Mutations in a minibinder against an Enterococcus ArpU family regulator

The target is an ArpU family phage packaging/lysis transcriptional regulator from Enterococcus.

Target sequence: MLQFDYDKKQTQKNVKDFLRYGRKIRNMYQSSLSIRSSSNYSLAPSYGNGGHSDRVERAAMIRIEAQEEWKEIEAALNLMNDPNKTIIKQKFLSSDIPSDIECYMEMGLSSSAYYRLVPKALEEFAFCYRGGELVAWTY

Starting binder sequence: MITPKELHEGAKEAWQIIEDKKKEGEKYIEENYSSKEAKEKALKELNKYVKEQKKGLIKGVKEALSQ

A model of the two together, with the target as the first chain:
């Protein structure tokens, strides 16, 4: 019986590359949240200009796409179990990427447990994200 | 004797079915519940069901790969 019907190393790489992109998506989404702040009642200035509306529409679409993609990342995280979920969030998705030592010390894990868990956490994310989209299937 | 390709394609199909059922449930809740509180409670139950279905699918895929 074969226990390796997918490429574990390639799957781990796929997830690492994807999560680097996911950090960019989170930053774009968080920036759009901070901009949303105020309302103005009565100002009927010259907003009828078509050229500016095209740029605003494209910017809004980009923010909507970032929000939807970030929701998929969050959905995948919500399917994961601890401590694997925490490893992904802290080691691969935090604003300041900690060293491995900082990560496992903060988590209260031994180094041996942490280094066994990191590859498993990456593979778990791969199965939890969009039905296995990041899994490197071998066929 | 399922091949890795058949497992992969089956998992994608099952995932899409779960997603479709989620969207159908969300639409039903939006159309048939009147209060925001009732909608939020019903959505919480739907999301719990969806999460359980996805976890079961992932577990089954992992078990098939380890067999």
């Amino acid at each position: 019986m074969l226990q390796f019907d997918y490429d574990k190393k390639q799957t781990q790489k796929n997830v690492k590359d994807f999560l680097r992109y996911g950090r960019k998506i989170r930053n774009m989404y968080q920036s759009s949240l901070s901009i949303r702040s105020s309302s103005n009642y009565s100002l009927a200035p010259s907003y009828g200009n078509g050229g500016h509306s095209d740029r605003v529409e494209r910017a809004a679409m980009i923010r909507i796409e970032a929000q939807e993609e970030w929701k998929e990342i969050e959905a995948a995280l919500n399917l994961m179990n601890d401590p694997n979920k925490t490893i992904i969030k802290q080691k691969f998705l935090s604003s300041d990427i900690p060293s491995d030592i900082e990560c496992y010390m903060e988590m209260g894990l031994s180094s041996s447990a942490y280094y066994r868990l990191v590859p498993k956490a990456l593979e778990e994310f791969a199965f939890c994200y969009r039905g296995g989209e990041l899994v490197a299937w071998t066929y | 004797m399922i091949t890795p390709k058949e497992l992969h394609e089956g998992a994608k199909e099952a995932w899409q079915i779960i997603e479709d059922k989620k969207k159908e449930g969300e639409k039903y809740i939006e159309e048939n519940y009147s209060s925001k509180e009732a909608k939020e409670k019903a959505l919480k139950e739907l999301n719990k069901y969806v999460k359980e279905q996805k976890k079961g699918l992932i577990k089954g895929v992992k078990e098939a790969l380890s067999q």

All structures and binding outcomes here are computed predictions, and none has been measured in an assay.

The first trial is K51N, in the binder's second helix, and under it predicted binding is better. The lysine hydrogen-bonds to the backbone of target N78, whereas the asparagine gives up that bond and rests against target L79. A compact side chain may settle here more easily than a long, flexible one. K51N enters the parent sequence.

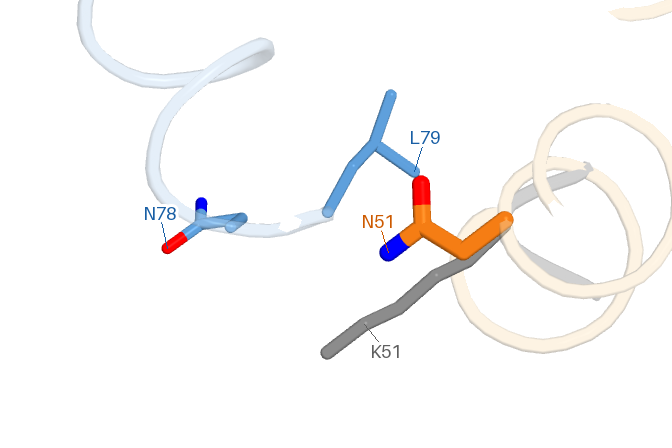
K51N beside target N78 and L79, with the old side chain in gray, the new one in orange and target residues in blue. In every panel, a dashed line is a polar contact in that particular model; a bond that most other predictions lack is treated as absent in the text.

Next comes I58L, in the same helix, and the computed verdict is a loss. Leucine keeps the isoleucine's contacts with target F127 and C128 and adds L79. Elsewhere, though, binder L7, K62 and L65 lose touch with target W137, F127 and D5, respectively. Moving the branch in the side chain probably shifts how the helices sit. I58 stays.

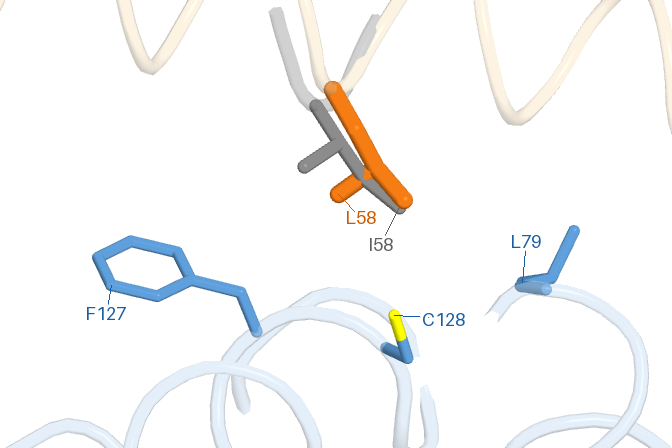
I58L with target L79, F127 and C128.

For the W15L variant, in the first helix, predicted binding strength shrinks sharply. The tryptophan lies across target L79, R130 and G131, and with leucine the binder can no longer be placed reliably. Glycine leaves backbone exposed for a flat ring to cover, and leucine is presumably too small to span this patch. W15 is retained.

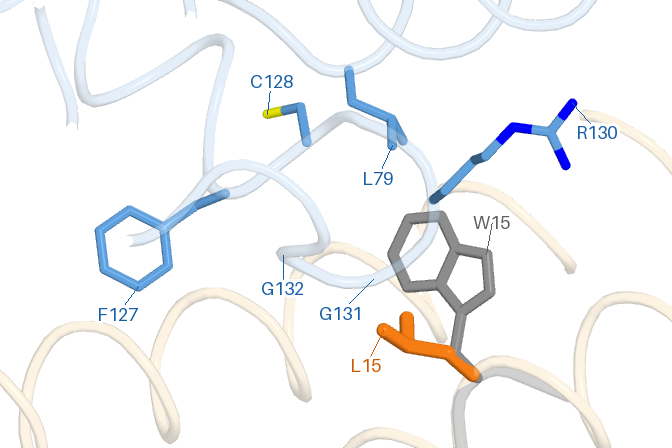
W15L, laid onto the parent's pose, with target L79, F127, C128, R130, G131 and G132.

For predicted binding, N51Y is very harmful. The asparagine sits against target L79, but the tyrosine variant has no dependable bound structure. A bulky, rigid ring may not fit where the small amide does, so the parent sequence keeps N51.

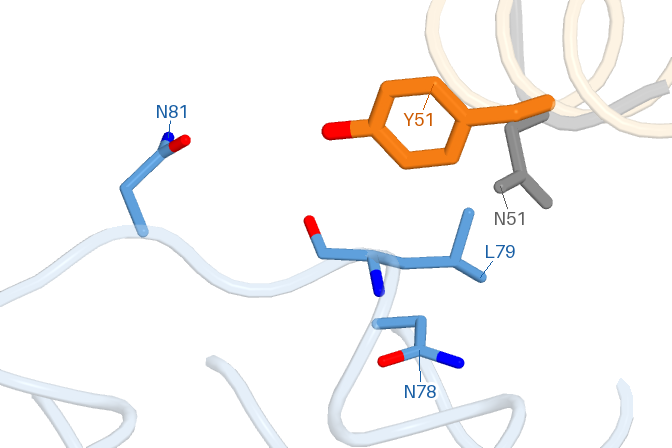
N51Y, laid onto the parent's pose, near target N78, L79 and N81.

Under I2V, in the binder's N-terminal loop, modelled binding is essentially unaffected. The isoleucine only grazes target F4. Valine makes fuller contact with it, and binder M1 picks up target L2, but contacts between chain ends, which are often mobile, seem to count for little. The mutation is not kept.

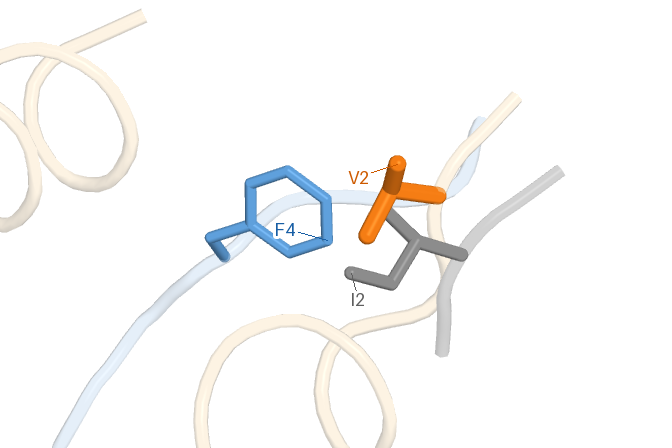
I2V beside target F4.

The verdict on H8I, in the first helix, is a large predicted loss. The histidine both lies against target W137 and Y139 and hydrogen-bonds to them, and without it the docking becomes uncertain. Isoleucine offers hydrophobic surface but has neither a flat ring nor side-chain hydrogen bonds, which likely explains the drop. H8 remains.

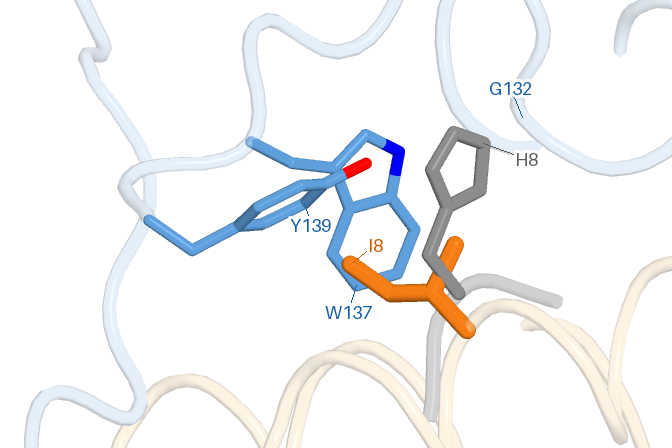
H8I, laid onto the parent's pose, with target G132, W137 and Y139.

With P4M, near the start of the first helix, the expected strength of binding grows substantially. Proline reaches only target Y139, while methionine touches F4, D5, W137 and Y139. Its long, pliable side chain appears to bridge the target's N- and C-terminal loops, nestling among their aromatic rings. Binder L65 loses contact with target F4 and D5, apparently an affordable price. P4M joins K51N in the parent sequence.

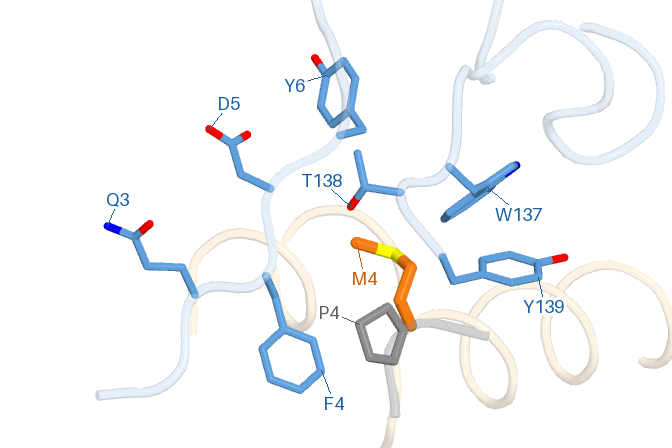
P4M among target Q3, F4, D5, Y6, W137, T138 and Y139.

E19T, further along the first helix, does great harm to predicted binding. The glutamate sits close to target E72, so one might expect removing its charge to help, yet the variant finds no convincing position on the target. The contacts do not explain this, although threonine's poor helix propensity could contribute. E19 stays.

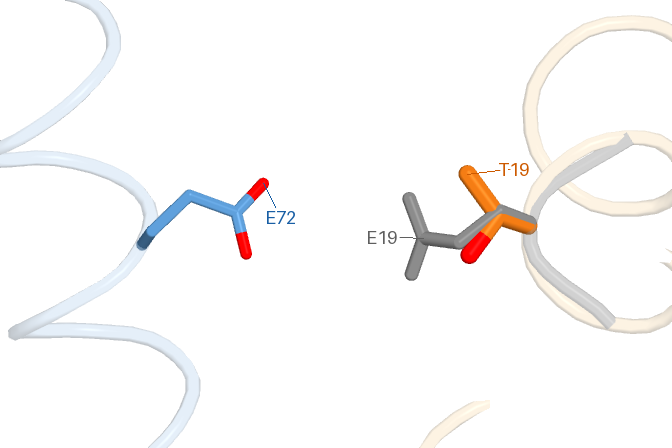
E19T, laid onto the parent's pose, near target E72.

Under N51R, computed binding is worse. Arginine touches target L79 just as asparagine does, so the contacts alone do not separate them. Since lysine and tyrosine also trail asparagine, I infer that this spot prefers a small side chain to a long or bulky one. N51 is kept.

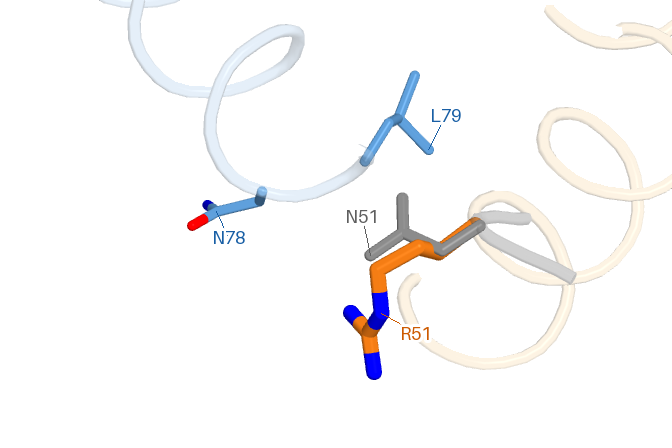
N51R beside target N78 and L79.

A64V, late in the second helix, comes out neutral in the prediction. Alanine and valine both merely brush target F4, so the added bulk seems to find little to engage. The parent sequence is unchanged.

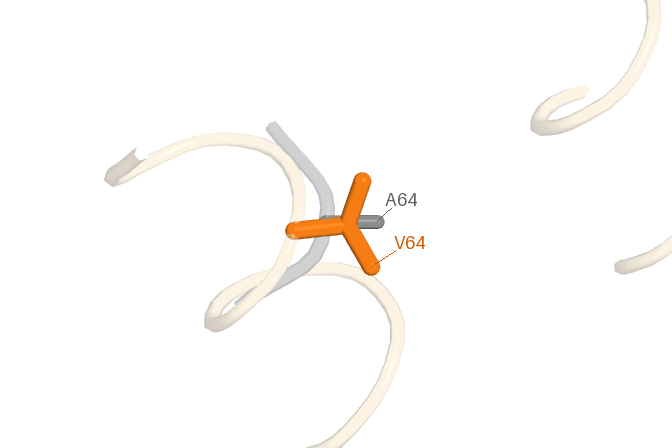
A64V, with no target residue close enough to be drawn.

For the H8K variant, predicted binding weakens greatly. Lysine still touches target W137 and hydrogen-bonds to Y139, but it loses the histidine's hydrogen bond to W137 and its packing against Y139. A flexible chain with a charged tip seems to do only part of the job of a ring that is both flat and polar. H8 is retained.

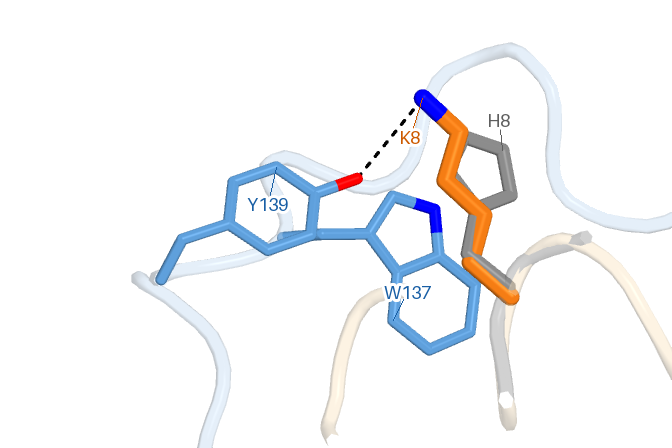
H8K with target W137 and Y139.

V61A, in the second helix, is severely harmful to modelled binding. Valine fits against target F127 and W137, and with alanine the complex is no longer predicted with confidence. Removing two methyl groups probably leaves a gap beside these rings. V61 stays.

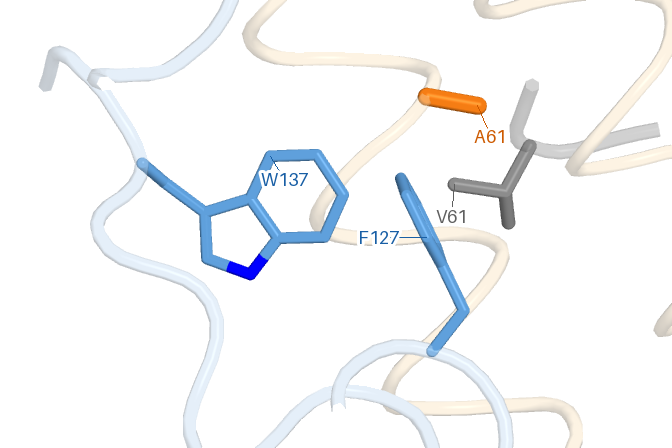
V61A with target F127 and W137.

Under A11M, in the first helix, predicted binding is much better. Alanine makes no consistent contact with the target, whereas methionine reaches G131, G132 and W137. It plausibly fills vacant space over the glycines, between the patches held by binder H8 and W15. Binder W15 also gains target C128, while binder V61 loses target F127. A11M is carried forward with P4M and K51N.

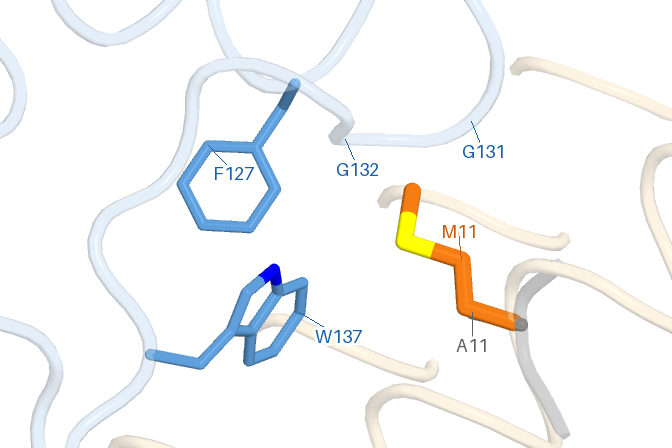
A11M with target F127, G131, G132 and W137.

The computed verdict on K5W, also in the first helix, is a loss. Tryptophan touches target Y139, as lysine does, and gains no new partner. Meanwhile binder M4 loses target Y139, binder W15 loses target C128, and binder E19 moves away from target E72. The large ring may nudge the whole helix out of its seat. K5 remains.

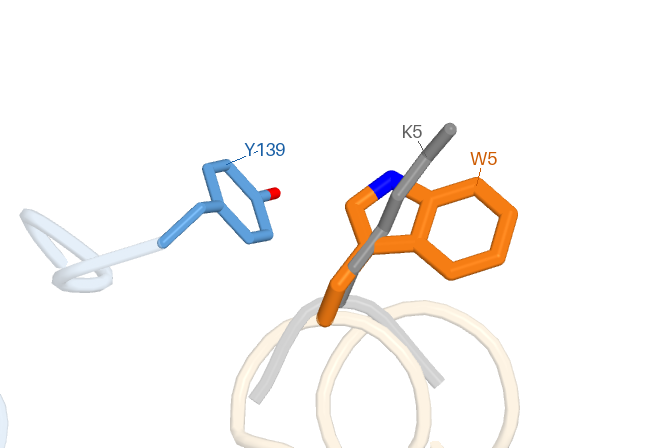
K5W beside target Y139.

For the V61L variant, expected binding strength falls steeply. Valine now touches only target W137, and leucine reaches F127 as well. However, binder M4, L7 and M11 lose their respective contacts with target T138, W137 and G132, which suggests that the longer side chain levers the first helix away. With alanine also faring badly, the space seems sized for valine, which is kept.

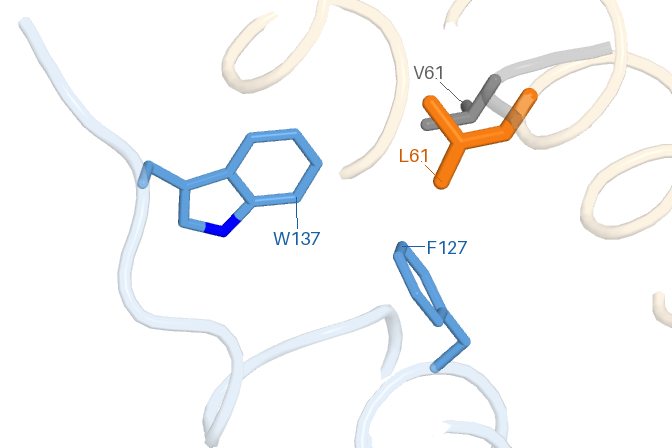
V61L with target F127 and W137.

H8I, now made in the parent sequence carrying M4 and M11, is very harmful to predicted binding. This time the binder is placed, with isoleucine against target W137 and Y139, but the histidine's hydrogen bonds are gone. Binder M4, K5 and L7 also lose target T138, Y139 and W137, respectively. The added methionines do not seem to make up for the polar ring, and H8 stays.

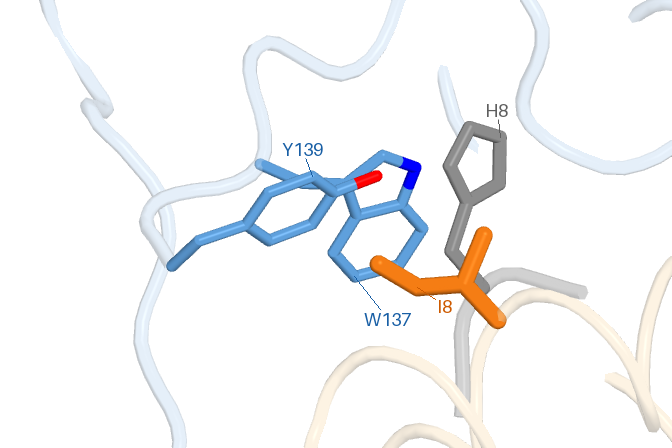
H8I with target W137 and Y139.

The best design overall carries P4M, A11M and K51N. It has a confidently modelled interface and is predicted to bind far better than the starting binder.

Final binder sequence: MITMKELHEGMKEAWQIIEDKKKEGEKYIEENYSSKEAKEKALKELNKYVNEQKKGLIKGVKEALSQ

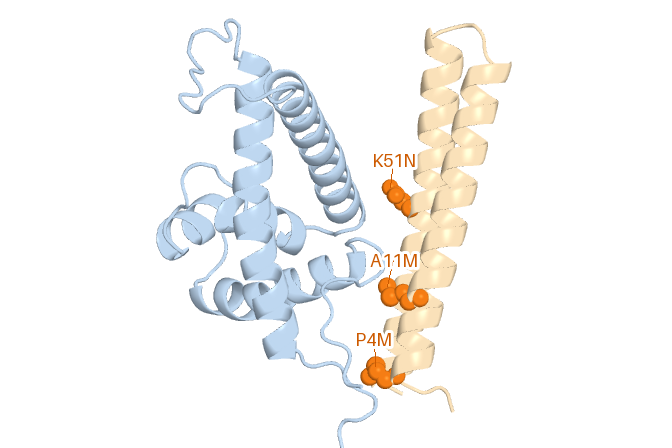
The final complex, with the target in pale blue, the binder in pale orange and the side chains that differ from the start as orange spheres.

The predictions favor a binder whose first helix covers the target's C-terminal loop closely. That means a long, flexible hydrophobic side chain, here methionine, at binder position 4 to reach target F4, W137 and Y139, and another at position 11 over target G131, G132 and W137. Between them, position 8 does best with histidine, which both packs and hydrogen-bonds at target W137 and Y139. Position 15 does best with tryptophan's broad ring across target L79, C128, R130 and G131.

On the second helix, the predictions favor an exact fit: isoleucine at 58 against target F127 and C128, valine at 61 against target W137, and a small asparagine at 51 beside target L79. They disfavor long or bulky residues at 51, tryptophan at 5, and threonine in place of binder E19, despite the like charge nearby. Leucine at 58 or 61 is also best avoided, since each gains a local contact while others are lost. The conservative changes tried at binder positions 2 and 64 make little predicted difference.